User: How does a nanobody hold a protein surface that is greasy in the middle but edged with acidic and polar groups? Burying the grease is only half the problem, because the charged and polar rim also needs partners. The target here is a DUF2577 family protein from Cellulosilyticum.
Target sequence: MINNPYNGILSIIKQQNNTSSPAVVIGKVISNNPLSVSIGELFLDREDLMVNENIKGFNQGDTLAMVPTSNKQKYIILCKVVNL
Starting nanobody: EVQLVESGGGLVQPGGSLRLSCAASGGTFSSSLVGWFRQAPGKEREFVAAIEPKVGSTAYADSVKGRFTISADNSKNTAYLQMNSLKPEDTAVYYCAKKVSSNTMDWGQGTLVTVSS

Reply: Both the structures and the verdicts here come from computation, not from measurement, so whether any design really binds is unknown. Numbering runs straight along each chain. On the target, Ile30, Leu42 and Phe43 form the greasy part, with Glu41, Asp45 and Asp48 supplying acid and Ser31, Ser36 and Gln60 supplying polar groups. In the starting binder, Leu33, Ala50 and Met105 pack on the grease, while Arg45 pairs with Glu41 and Lys99 with Asp45 and Asp48.

User: The first trial changes Glu52 to Asn in CDR2. Glu52 only grazes the target's Pro34 and Ser36. Should this variant bind worse than the running best, which is still the starting design?

Reply: No, it is predicted to bind better, and it becomes the running best. Asn52 packs on the target's Ser31 and hydrogen-bonds to it. A likely reason is that a neutral amide suits this polar spot better than a carboxylate with no charged partner.

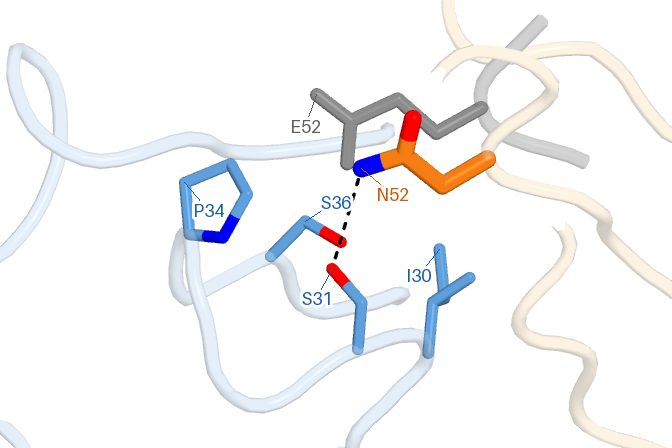
Glu52 to Asn in the binder, old side chain gray and new one orange, beside the target's Ile30, Ser31, Pro34 and Ser36 in blue. In every panel, a dashed line is a polar contact in that particular model; the description keeps to bonds found in a majority of the models.

User: Next is Ser57 to Asn, also in CDR2. Ser57 packs on Ser31 and hydrogen-bonds to Gln60 and to the backbone of Ile30. True or false: this substitution boosts the predicted affinity.

Reply: False; predicted affinity falls sharply, and Ser57 stays. Asn57 still packs on Ser31 and Gln60, but both of the old side chain's hydrogen bonds are gone, as is the one from Asn52 to Ser31. The larger side chain probably fits less well here, polar though it is.

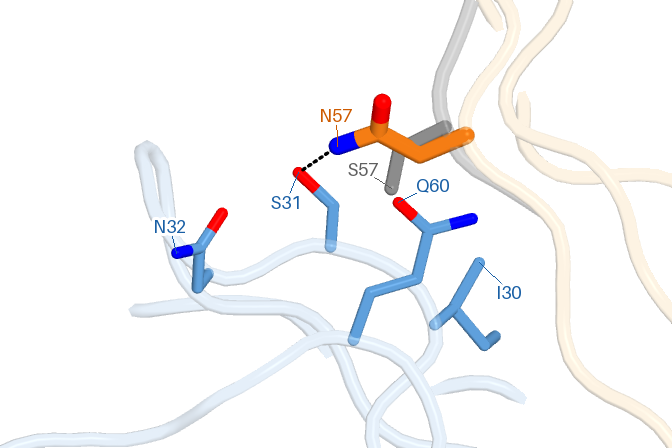
Ser57 to Asn in the binder, near the target's Ile30, Ser31, Asn32 and Gln60.

User: The next trial combines Thr58 to Glu, Lys99 to Phe and Met105 to Asn. Thr58, in CDR2, hydrogen-bonds to Gln60. In CDR3, Lys99 packs on Phe43 and Asp45 and forms a salt bridge with Asp48, while Met105 packs on Leu42 and Phe43. Is predicted binding preserved?

Reply: No, it is greatly reduced, and the running best is unchanged. The model finds no dependable placement for this variant, so its new contacts can't be read. Losing the lysine's charge beside acids and putting a polar residue on grease may both hurt, but the trial can't separate them.

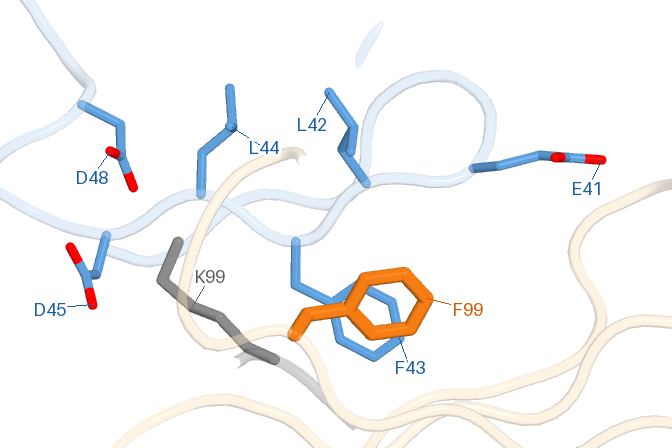
Lys99 to Phe, laid onto the earlier design's pose, near the target's Phe43, Asp45 and Asp48.

User: Now Leu33 to Phe and Gly35 to Glu in CDR1, with Lys99 to Arg in CDR3. Leu33 packs on Ile30, Ser36 and Phe43, Gly35 lies at the edge of Phe43, and Lys99 has the contacts just described. Does predicted binding go down?

Reply: Yes, it drops a long way, and none of the three is kept. Again the modelled complex is too uncertain to show new contacts. A charged Glu35 near Phe43 is a plausible problem, but the blame can't be assigned.

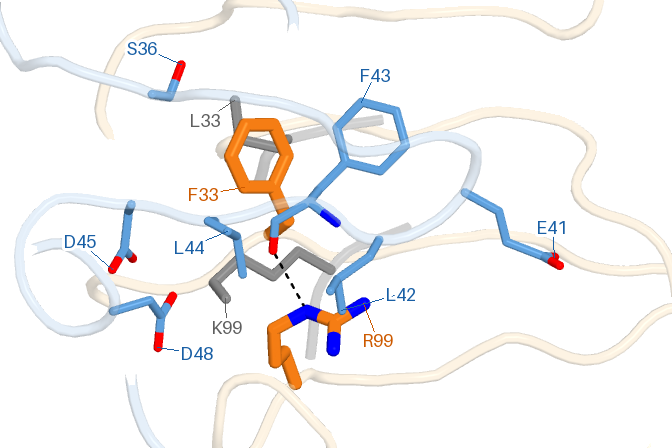
Leu33 to Phe and Lys99 to Arg in the binder, near the target's Ser36, Phe43, Asp45 and Asp48.

User: The following trial has Val34 to Asn in CDR1, plus Ser102 to Asn and Asn103 to Asp in CDR3. Val34 has slight contact with Phe43, Ser102 hydrogen-bonds to Asp48, and Asn103 hydrogen-bonds to the backbone of Lys72. How do these alter recognition of the target?

Reply: Predicted recognition worsens greatly, so the running best stands. No reliable interface emerges to explain it. Asp103 would add negative charge close to Asp48, which may contribute.

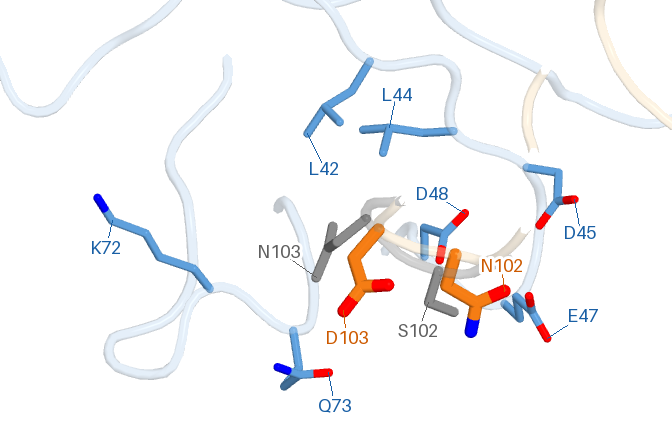
Ser102 to Asn and Asn103 to Asp, laid onto the earlier design's pose, near the target's Asp48, Lys72 and Gln73.

User: Here Lys99 to Asn comes alone. The lysine packs on Phe43 and Asp45, pairs with Asp48 and hydrogen-bonds to the backbone of Phe43. Should the variant bind worse than the running best?

Reply: Yes, far worse by prediction, and Lys99 remains. The new pose is unclear, but this substitution stands by itself, so the loss belongs to it. Asn is shorter and uncharged, so it cannot replace the salt bridge with Asp48.

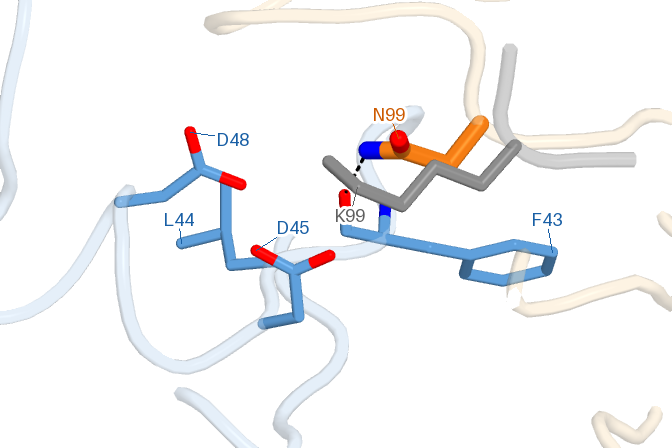
Lys99 to Asn in the binder, near the target's Phe43, Leu44, Asp45 and Asp48.

User: Next come Leu33 to Ile, Lys99 to Tyr and Asn103 to Gln. Leu33 packs on Ile30, Ser36 and Phe43, Lys99 serves the acids and Phe43, and Asn103 reaches the backbone of Lys72. True or false: together they boost predicted affinity.

Reply: False; it falls steeply, and all three are dropped. The model can't settle how this variant sits. Tyr99 could offer an aromatic ring to Phe43 but not a positive charge to the acids, which is a likely weakness.

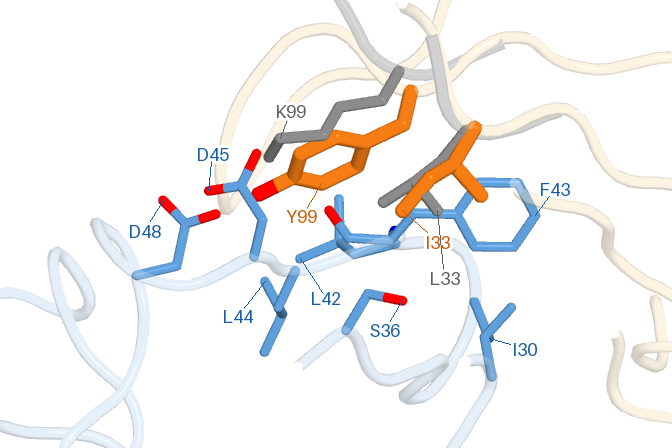
Leu33 to Ile and Lys99 to Tyr, laid onto the earlier design's pose, near the target's Ile30, Phe43, Asp45 and Asp48.

User: This trial joins Ser57 to Val, Lys99 to Arg and Ser102 to Asn. Ser57 hydrogen-bonds to Gln60 and the Ile30 backbone, Lys99 pairs with Asp48, and Ser102 hydrogen-bonds to Asp48. Is predicted binding preserved?

Reply: No, it is much reduced, and nothing carries forward. No trustworthy contacts are available. Val57 cannot make the serine's side-chain hydrogen bonds, which may matter; Arg99 keeps the positive charge, so charge alone does not explain the result.

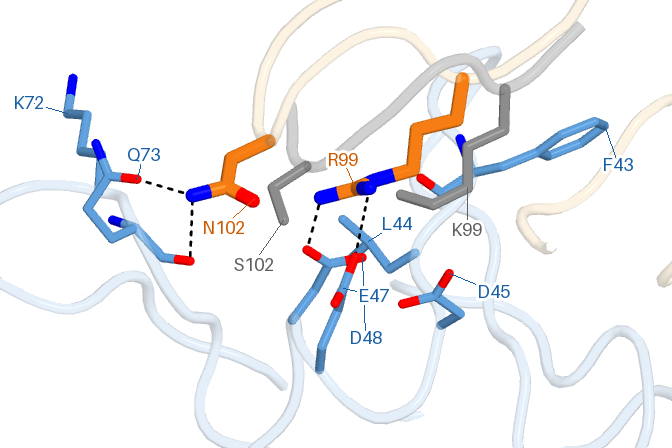
Lys99 to Arg and Ser102 to Asn in the binder, near the target's Asp45, Glu47, Asp48 and Lys72.

User: Now Ala50 to Met and Ala59 to Met in CDR2, with Ala97 to Val in CDR3. Ala50 packs on Ile30 and Phe43, Ala59 on Lys28 and Ile30, and Ala97 lightly meets Phe43. Does predicted binding go down?

Reply: Yes, it goes down, though less drastically than in the trials just before, and the alanines stay. Met50 keeps its partners, Met59 packs on Ile30 and Gln60, and Val97 packs on Phe43. Yet Leu33 loses Ile30 and Phe47 loses Ser38, so the added bulk may disturb the surrounding fit.

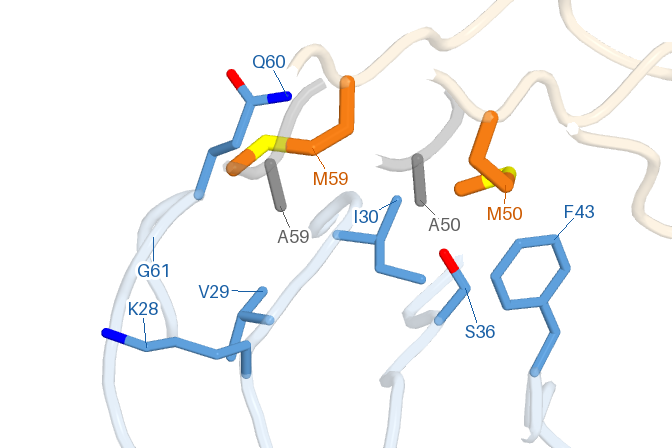
Ala50 to Met and Ala59 to Met in the binder, near the target's Lys28, Ile30, Phe43 and Gln60.

User: Another set is Ala50 to Gly, Ala59 to Phe and Asn103 to Trp. The alanines pack on Ile30, with Ala50 also on Phe43 and Ala59 on Lys28, and Asn103 hydrogen-bonds to the Lys72 backbone. How does this alter recognition?

Reply: Predicted recognition worsens severely, and the running best holds. The modelled arrangement is too vague to interpret. Gly50 gives up a small apolar contact while Phe59 and Trp103 add much bulk; any of these could be at fault.

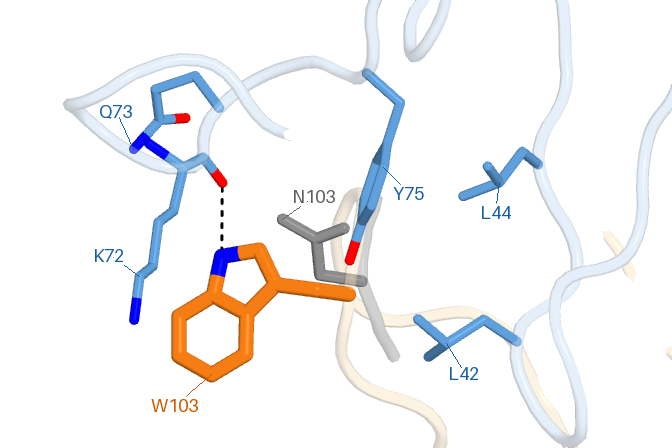
Asn103 to Trp in the binder, near the target's Leu42, Lys72, Gln73 and Tyr75.

User: Leu33 to Phe now appears alone. Leu33 packs on Ile30, Ser36 and Phe43. Should this variant bind worse than the running best?

Reply: Yes, far worse as computed, so Leu33 stays. Phe33 keeps all those partners and adds Asp45, but Asn52 loses its hydrogen bond to Ser31 and Ser57 loses the one to Gln60. The larger ring probably crowds its neighbours, so more contact at this position is no gain overall.

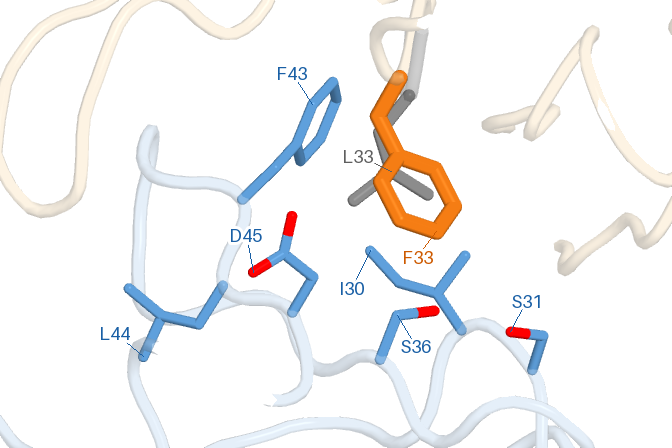
Leu33 to Phe in the binder, near the target's Ile30, Ser36, Phe43 and Asp45.

User: The next trial has Leu33 to Arg, Gly35 to Ile and Val55 to Leu. Leu33 packs on the grease, Gly35 sits by Phe43, and Val55, in CDR2, brushes Ser31, Asn33 and Pro34. True or false: predicted affinity rises.

Reply: False; it falls heavily, and no change is kept. The variant's pose can't be trusted. Arg33 would place a charge against Ile30 and Phe43, a likely but unisolated cause.

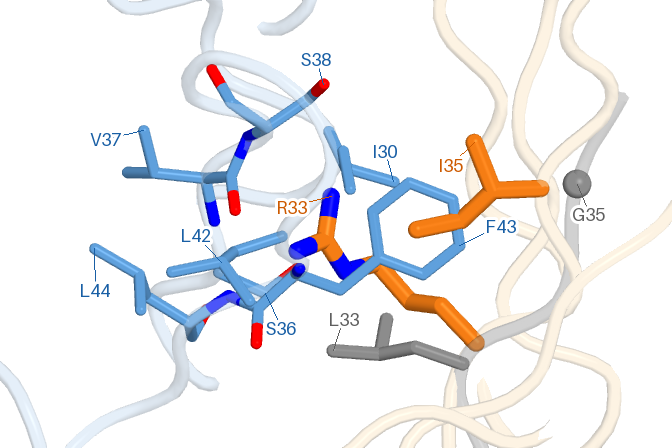
Leu33 to Arg and Gly35 to Ile, laid onto the earlier design's pose, near the target's Ile30, Ser36 and Phe43.

User: Ser57 to Pro is next, on its own. The serine packs on Ser31 and hydrogen-bonds to Gln60 and the Ile30 backbone. Is predicted binding preserved?

Reply: No, it is reduced, though not as severely as with Asn57, and Ser57 stays. Pro57 still packs on Ser31 but makes neither hydrogen bond, as its side chain has no polar group. That probably accounts for some of the loss; the contacts don't explain why Asn fares worse.

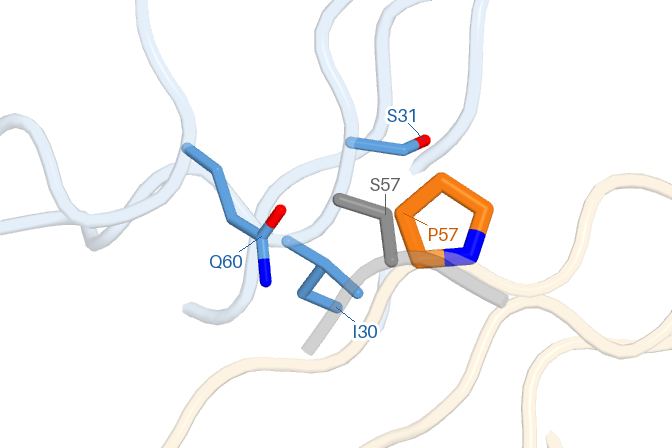
Ser57 to Pro in the binder, near the target's Ile30, Ser31 and Gln60.

User: Now Pro53 to Val and Lys54 to Gly in CDR2, with Asn103 to Leu in CDR3. Pro53 and Lys54 have no lasting contact with the target, and Asn103 hydrogen-bonds to the Lys72 backbone. Does predicted binding go down?

Reply: No, it goes up instead, and all three join Asn52 in the running best. Leu103 packs on Asp48, Gln73 and Tyr75, while positions 53 and 54 still touch nothing steadily. Apolar contact with Tyr75's ring may help, but the trial doesn't isolate it.

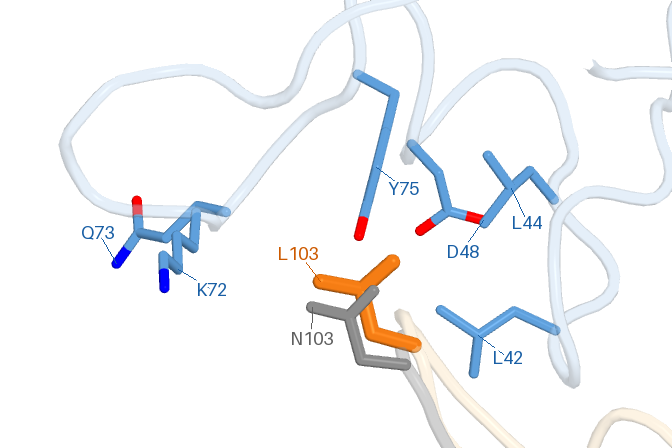
Asn103 to Leu in the binder, near the target's Asp48, Lys72, Gln73 and Tyr75.

User: On that new background come Ala50 to Val, Ser101 to Thr and Met105 to Lys. Ala50 packs on Ile30 and Phe43, Ser101 skims Glu47, and Met105 packs on Leu42 and Phe43. How do they alter recognition?

Reply: Predicted recognition worsens dramatically, and all three are discarded. No clear binding mode is left to inspect. Lys105 would set a charge on the greasy Leu42 and Phe43, a reasonable suspect among the three.

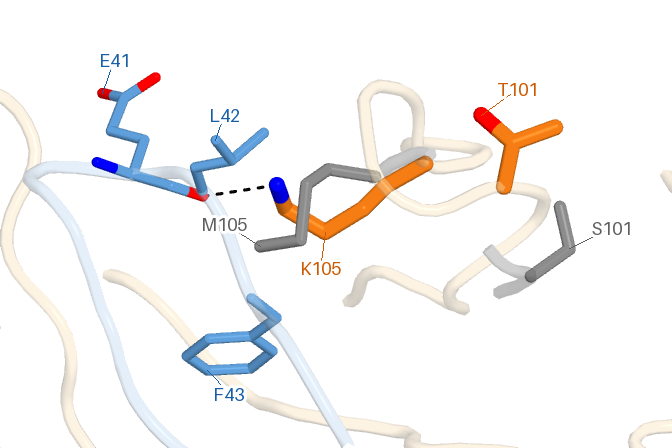
Ser101 to Thr and Met105 to Lys in the binder, near the target's Glu41, Leu42 and Phe43.

User: Then Leu33 to Ile, Val100 to Ala and Ser101 to Gly. Leu33 packs on Ile30, Ser36 and Phe43, Val100 has no stable contact, and Ser101 just reaches Glu47. Should this variant bind worse than the running best?

Reply: No, it is predicted to bind better, and all three are carried forward. Ile33 packs on Ser36 and Phe43 but no longer on Ile30. Asn52 gains a hydrogen bond to Ser36, and Ser57 bonds to Gln60 and the Ile30 backbone. Those polar contacts may explain the gain, but no single substitution can claim it.

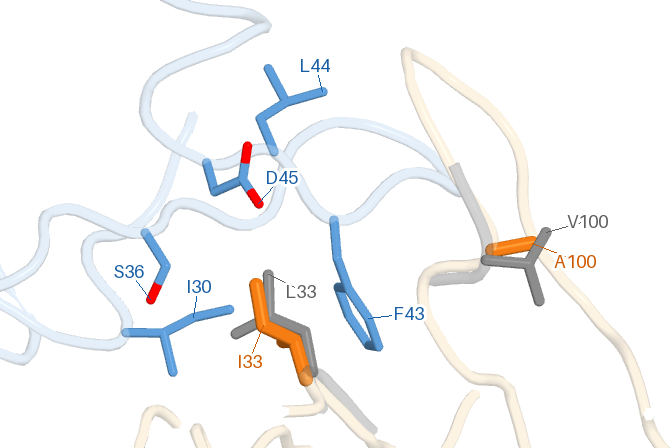
Leu33 to Ile and Val100 to Ala in the binder, near the target's Ile30, Ser36, Phe43 and Asp45.

User: Which design is the overall best, and what does this target want from a binder?

Reply: The last variant is the overall best, predicted to bind far better than the start. It carries Ile33, Asn52, Val53, Gly54, Ala100, Gly101 and Leu103.
Final sequence: EVQLVESGGGLVQPGGSLRLSCAASGGTFSSSIVGWFRQAPGKEREFVAAINVGVGSTAYADSVKGRFTISADNSKNTAYLQMNSLKPEDTAVYYCAKKAGSLTMDWGQGTLVTVSS

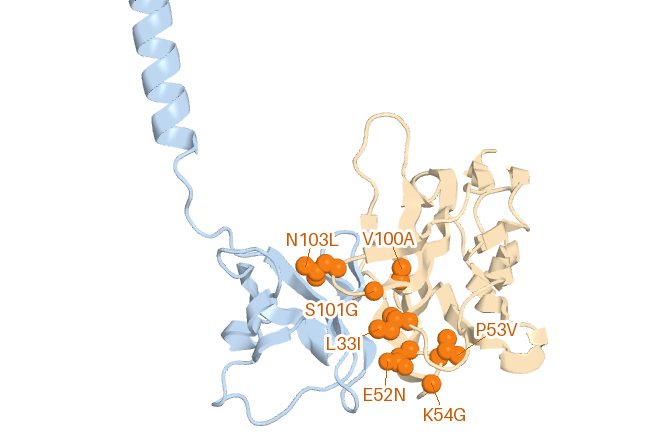
The whole final complex, target pale blue and binder pale orange, with the side chains that differ from the start as orange spheres.

Reply: The predictions favor a compact aliphatic residue at binder position 33, against Phe43: Leu and Ile both appear in good designs, while Phe alone is far worse. Small Ala50 and Ala59 suit the area around Ile30, and every set that replaces them loses, though never in isolation. Met105 covers Leu42 and Phe43, and the sets putting Asn or Lys there fail.

Around the rim, keep Lys99 for Asp45, Glu47 and Asp48. Asn there is clearly harmful; Arg, Phe and Tyr fail only in company. Keep Ser57 for Gln60 and the Ile30 backbone, since Asn and Pro each lose alone. Asn52 is favored over Glu beside Ser31. Leu103 looks promising near Tyr75, with its own share unproven. Avoid trading these polar partners for bulk, and avoid judging a substitution by its own new contacts alone: Phe33 gains one and still loses.